Client: The target is an Rrf2 family transcriptional regulator from Rubrobacter, possibly just one domain of it, and the binder is a 74-residue minibinder.

Target sequence: MKLELSSEGRYALRALVYLARVADRGDLVTADRISAEAVVPRRLLARVMAKLVRAGLVESIEGRGGGSHLALPPDKVSLRDAVEAVEGPFEITHCIMQQRPCGHGRPCALHDAWTEGQNAILQELGTKTLADFSSQAPHFH

Starting design: DLEDAFLSILRRILRRIARIVRRFLRRFRRRRRRRGDGDGDDDEEEAAALAAFAAQFFYRYRFLRRLLLGDDDQ

Co-folded model of the target and the binder:
């Protein structure tokens, strides 16, 4: 099931980067333009954009003259924020051994290693923002 | 380009995870060897958890790679 959403993650990031690139204009961007410029299949774009709106990363305005834009400045949207909007939170509070929250006495040594690994993932995903991707020579094919 | 930037982040994540796993496995093997006569339940539980730990990192790596790059192994 989650494997079917992997394309959504890539397309969501493309849409966000494009919206970040044009954010300074202040204009609303139509779905047709996002599909064309970010190279996102139009049929998938609606579902992707709905997730980004629910996560608070995009605002969409319906009707004639409507469109979409980033809800936050590009330098306030990290790669972690983008990934979590599509795939859900990365927080893992379950013990690997028991598939339930760790809360029964002292955690085992494996809990510490797992927490360190999870924190490393979150730290690396937090090192870049949409501004970092939109300000460098970004090209879509 | 955008794809190269994501691959750079992914490679850094993989290097950090590999270091954490290797450090833990090295401690686990050293402790088990020196104990030799350790009390069963805790050591067996830790070994099973270590196997699950490695599997979880491998599943997360494939998930992150597919999410960022869109490639599908299957």

How does this design sit on the target?

Consultant: It has no reliable predicted placement, so its residues have no contacts to assign. Every structure and outcome here is computed, and none is measured. Each round mutates the best design so far, the baseline, and is compared with it.

Client: The first round makes Phe57Tyr, Arg60Glu and Leu67Asn in the binder's second helix. Does that improve or worsen binding?

Consultant: It worsens predicted binding. All three positions become more polar or switch charge, but without a dependable pose, no contact explains the result.

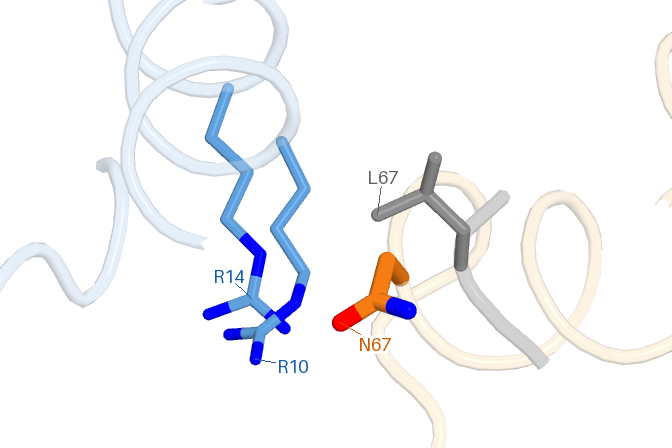
Leu67Asn near target Arg10 and Arg14, with the old binder laid onto the new pose, the old side chain gray, the new one orange and target residues blue. Only one of the repeated predictions is pictured each time, with dashes for its possible hydrogen bonds; the discussion ignores those that don't recur across predictions.

Client: Is binding worse or better with Ile13Met in the first helix, plus Glu45Ala and Leu68Arg in the second?

Consultant: Worse, as modelled. The binder remains unsettled, and the three effects cannot be separated.

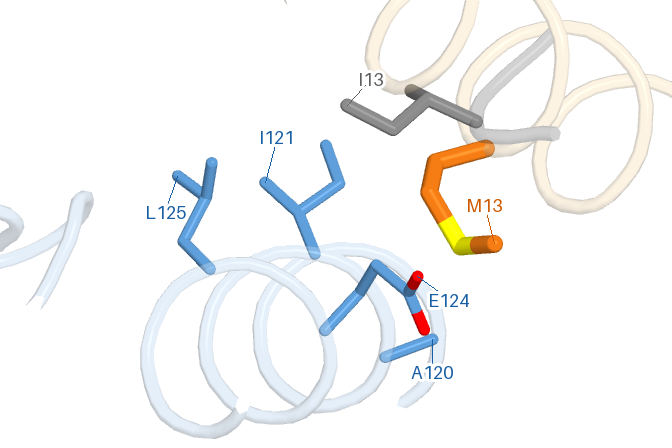
Ile13Met with target Ala120, Ile121, Glu124 and Leu125.

Client: What is the impact of Phe53Met alone, in the second helix?

Consultant: Predicted binding strength is about the same. Met53 does rest against target Leu110 and Ala113, a plausible home for a flexible nonpolar chain, but that brings no clear gain and the mutation is not kept.

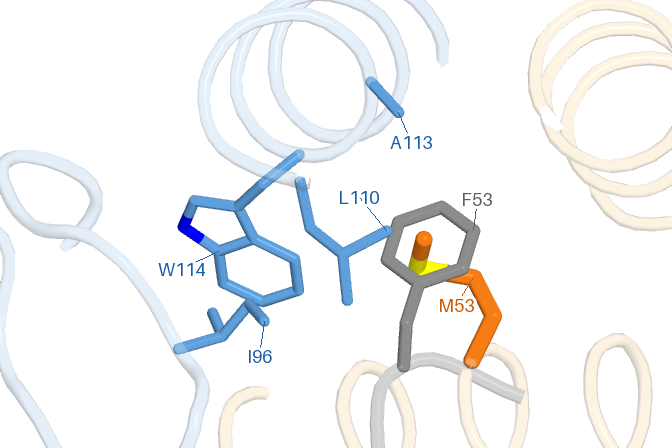
Phe53Met with target Ile96, Leu110, Ala113 and Trp114.

Client: Do Phe24Met and Phe63His, one in each helix, with Gly70Tyr in a loop, weaken or strengthen the grip?

Consultant: They weaken the predicted grip. The variant has no trustworthy placement, so the structural cause is unclear.

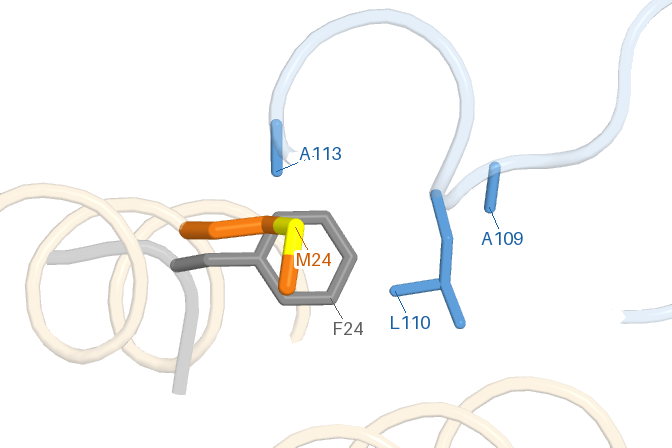
Phe24Met with target Ala109, Leu110 and Ala113.

Client: How do Ile13Val, Phe63Leu and Leu67Tyr affect how favourable binding is?

Consultant: Computed favourability goes down. Two nonpolar side chains shrink and another grows, with no reliable pose to show which matters.

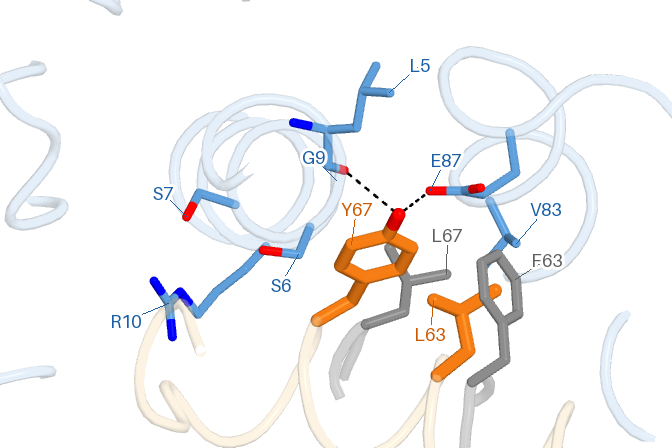
Leu67Tyr and Phe63Leu with target residues including Leu5, Arg10, Val83 and Glu87.

Client: Do Arg12Tyr in the first helix and Gln56Ser and Leu68Ile in the second improve or worsen binding?

Consultant: They worsen it in the prediction. The binder again finds no definite seat, leaving the loss unexplained.

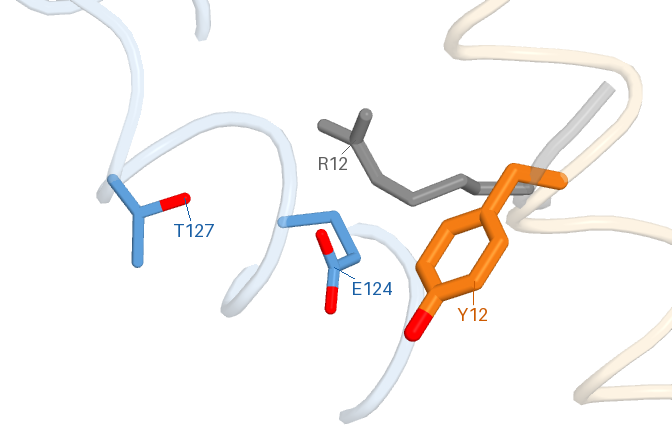
Arg12Tyr with target Glu124 and Thr127.

Client: Is binding worse or better with just Ala49Gln, in the second helix?

Consultant: Neither; it is predicted to be essentially unchanged. The longer, polar side chain does not settle the binder, and it is not kept.

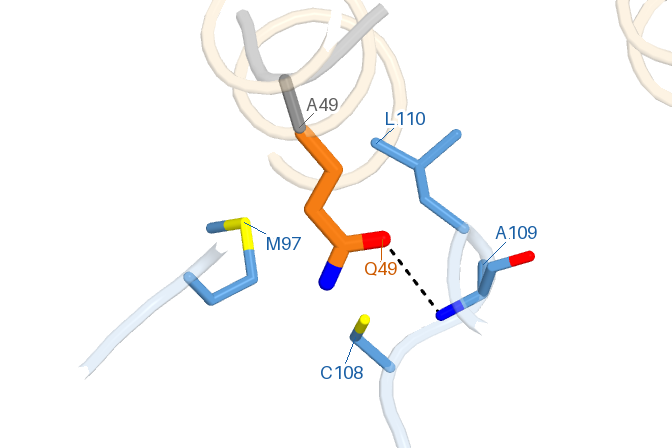
Ala49Gln with target Met97, Cys108, Ala109 and Leu110.

Client: What do Ile13Arg, Glu45Trp and Ala49Asn do to binding strength?

Consultant: Predicted strength decreases, with the placement still uncertain. The starting design remains the baseline.

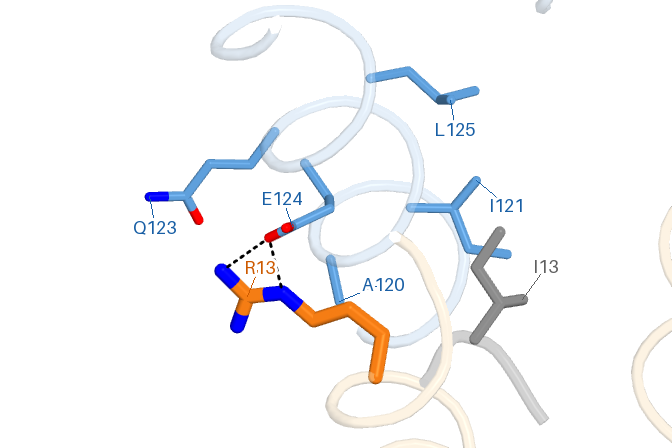
Ile13Arg with target Ala120, Ile121, Gln123, Glu124 and Leu125.

Client: Does Leu2Met, at the start of the first helix, weaken or strengthen the grip?

Consultant: It greatly strengthens the predicted grip and becomes the baseline. The binder now has a defined pose, with Met2 nestled against target Val17 and Phe133. Leucine is nonpolar too, so greasiness alone is an unlikely explanation. Methionine's longer, unbranched chain may fit this patch better, and its sulfur generally sits well beside aromatic rings.

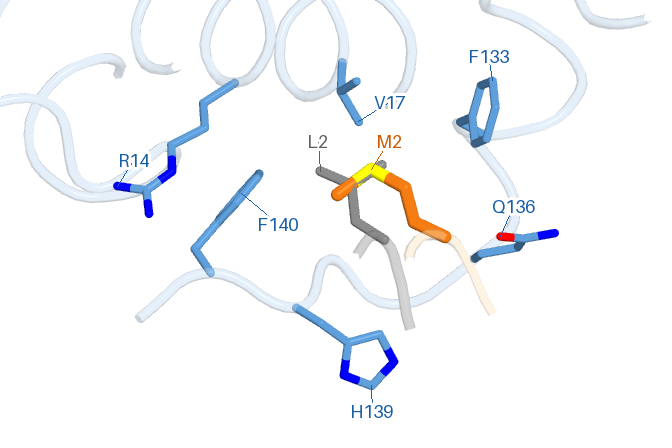
Leu2Met with target residues including Val17, Phe133, Gln136 and Phe140.

Client: Next come Arg23Lys, Ala49Gln and Phe53Leu. Binder Arg23 forms a salt bridge with target Glu116, Ala49 grazes target Met97 and Leu110, and Phe53 lies against target Ala113 and Trp114. What happens to favourability?

Consultant: It is predicted to go down, so the baseline stays. Lys23 keeps the salt bridge, Gln49 only brushes target Leu110, and Leu53 retains target Trp114 but loses Ala113.

The pose also shifts. Binder Met2 gains target Leu13 and Arg14, and binder Glu3 gains target Leu5. Meanwhile, binder Phe6, Ile17 and Phe57 lose target Phe133, Gly117 and Gln118, respectively. That trade may be the cost, but it cannot be pinned on one mutation.

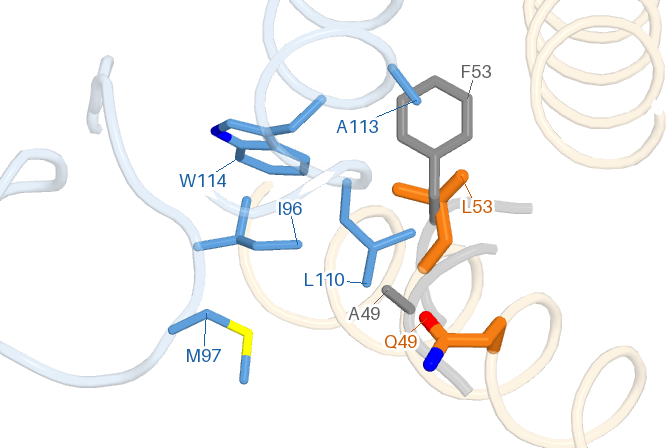
Phe53Leu and Ala49Gln with target Ile96, Met97, Leu110, Ala113 and Trp114.

Client: Consider Met2Asn, Arg16Leu and Phe63His. Binder Met2 touches target Val17 and Phe133, and Phe63 touches target Glu87. Binder Arg16 lies along target Ala120 and Glu124, with a hydrogen bond to Gln123 and a salt bridge to Glu124. Does binding improve or worsen?

Consultant: It worsens sharply in the prediction, and the defined pose is lost. Asparagine is short and polar for Met2's nonpolar patch, while leucine can form neither of arginine's polar bonds. Either could be responsible, and His63 may contribute.

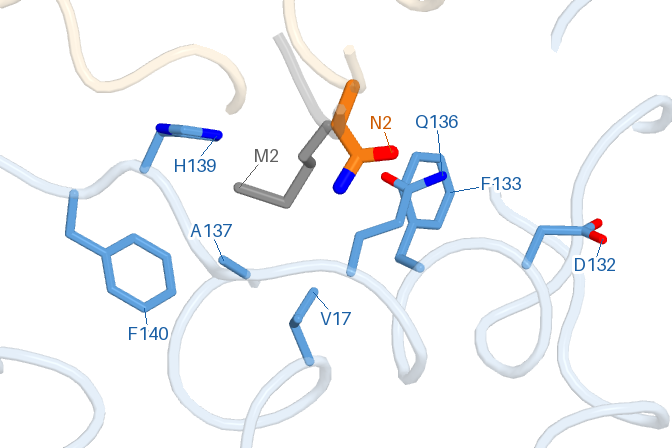
Met2Asn, with the variant laid onto the earlier design's pose, near target residues including Val17, Asp132 and Phe133.

Client: Is binding worse or better with Ala5Met, Phe24Leu and Arg60Glu? Binder Ala5 touches target Phe133, Phe24 touches target Ala109, and Arg60 lies against target Phe90, Ile92 and Ile121.

Consultant: Better, as modelled, and all three enter the baseline. Met5 keeps target Phe133 and extends to Lys128 and Asp132. Leu24 sits against target Leu110 and Ala113 instead of Ala109. Glu60 keeps target Ile92 and Ile121 but loses Phe90.

Methionine's reach and leucine's fit on a nonpolar stretch of helix are plausible gains, though neither is isolated. Arg60Glu also appears in the unsuccessful first round, so it is no guarantee of improvement.

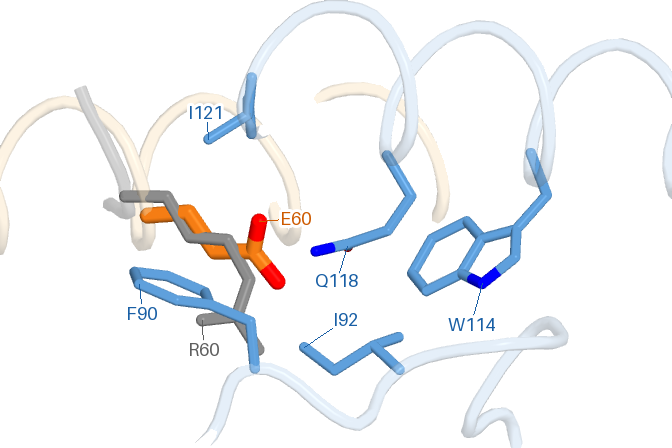
Arg60Glu with target Phe90, Ile92, Trp114, Gln118 and Ile121.

Client: What is the impact of Ile13Phe, Arg16Lys and Leu24Tyr? Binder Ile13 rests on target Ile121 and Glu124, and Leu24 on target Leu110 and Ala113. Binder Arg16 still bonds to target Gln123 and Glu124.

Consultant: Predicted strength drops steeply, and no reliable pose remains. The aromatic rings may crowd the helix against the target. Lysine keeps the positive charge but lacks arginine's broad hydrogen-bonding head. These explanations cannot be told apart here.

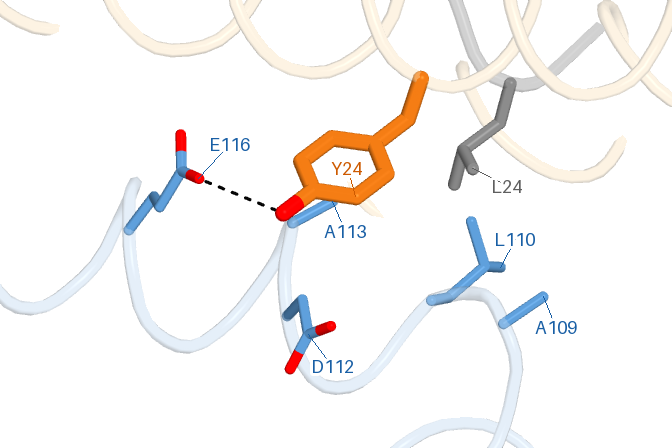
Leu24Tyr with target Ala109, Leu110, Asp112, Ala113 and Glu116.

Client: Now take Phe57Ser, Arg66Asn and Leu68Arg. Binder Phe57 covers target Trp114, Gly117, Gln118 and Ile121, while Arg66 has no lasting contact. Binder Leu68 touches target Leu79 and makes a backbone hydrogen bond to target Arg10. Does the grip weaken or strengthen?

Consultant: The predicted grip is far weaker, and the binder loses its placement. Serine probably leaves a gap where the ring covers the target helix. Arg68 would also bring positive charge toward a leucine and another arginine, so the blame may be shared.

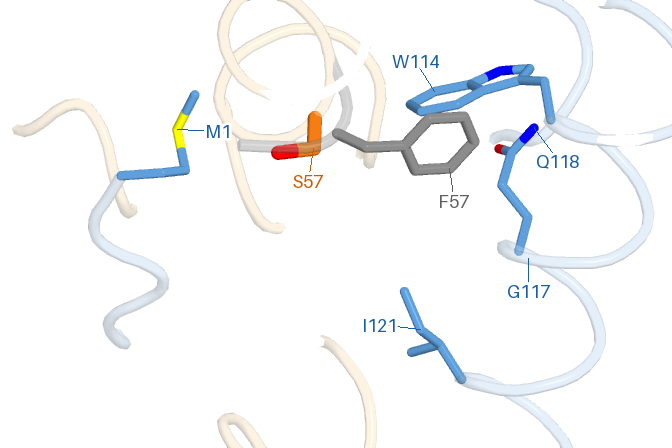
Phe57Ser with target Met1, Trp114, Gly117, Gln118 and Ile121.

Client: How is favourability affected by Glu3Arg, Phe53Leu and Gln56Gly? Binder Glu3 has no stable contact, Phe53 meets target Leu110, Ala113 and Trp114, and Gln56 also meets Trp114.

Consultant: It is predicted to go up, and this becomes the baseline. Arg3 has no stable contact either, Leu53 keeps only target Trp114, and Gly56 just skims it. Binder Glu60 now reaches that tryptophan, while binder Ile17 loses its packing on target Gly117, and binder Phe57 loses target Gln118 and Ile121.

Smaller side chains may let the helix settle differently around the tryptophan, but the contacts do not really explain the gain. Phe53Leu also features in the tenth round's loss, so its effect may depend on the accompanying mutations.

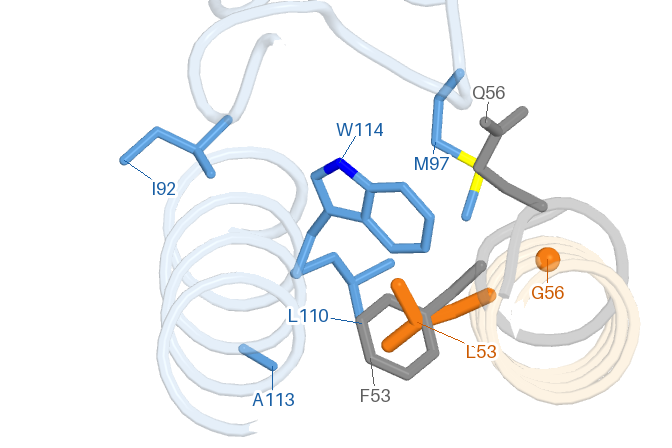
Phe53Leu and Gln56Gly with target Ile92, Met97, Leu110, Ala113 and Trp114.

Client: Do Ile17His, Asp41Ala and Phe57Asn improve or worsen binding? Binder Ile17 lightly touches target Gly117, Asp41 has no consistent partner, and Phe57 lies over target Trp114 and Gly117.

Consultant: They worsen predicted binding severely, leaving no dependable pose. Glycine has no side chain, so the target surface there probably suits nonpolar cover, which histidine and asparagine supply poorly. This echoes the round with Phe57Ser, though neither isolates position 57.

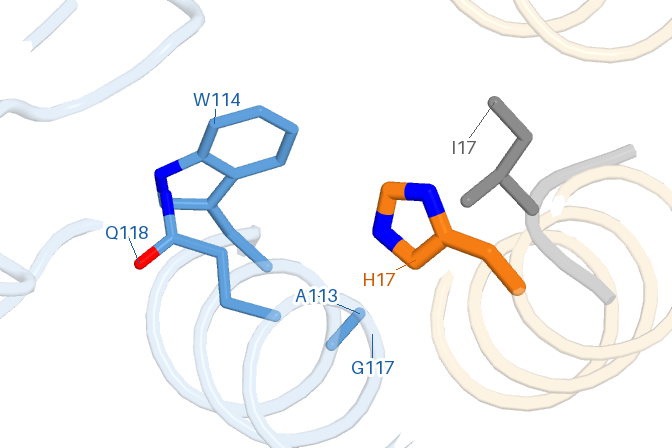
Ile17His with target Ala113, Trp114, Gly117 and Gln118.

Client: Which design comes out best overall?

Consultant: The fifteenth round's design, carrying Leu2Met, Glu3Arg, Ala5Met, Phe24Leu, Phe53Leu, Gln56Gly and Arg60Glu. It has a confidently modelled interface and far better predicted binding than the start.

Final design: DMRDMFLSILRRILRRIARIVRRLLRRFRRRRRRRGDGDGDDDEEEAAALAALAAGFFYEYRFLRRLLLGDDDQ

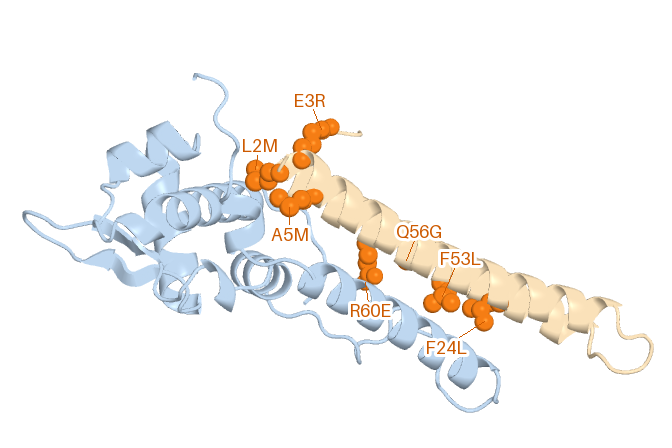
The whole final complex, with the target pale blue, the binder pale orange and side chains that differ from the start as orange spheres.

Client: So what does this target want from a binder?

Consultant: The predictions favor nonpolar side chains around target Phe133, supplied by binder Met2, Met5 and Phe6. Methionine at position 2 is the only gain traced to a single mutation.

Along the target helix from Ala113 to Thr127, they favor aliphatic side chains at binder positions 9, 13, 20 and 24, flanked by arginines. Binder Arg12 and Arg16 pair with target Glu124, and binder Arg23 with target Glu116.

On the binder's second helix, Leu53, Phe57 and Glu60 surround target Trp114, with Glu60 hydrogen-bonding to target Gln118 and Asp42 pairing with target Arg106. Binder Tyr59 and Phe63 cover the target's loop around Leu3, while binder Leu67 and Leu68 reach target Val83 and Leu79, respectively.

The predictions argue against small polar residues at binder positions 2 and 57, bulky rings added at 13 and 24 together, replacing Arg16, and arginine at 68. Those warnings all come from combined mutations, so each individual effect remains an inference.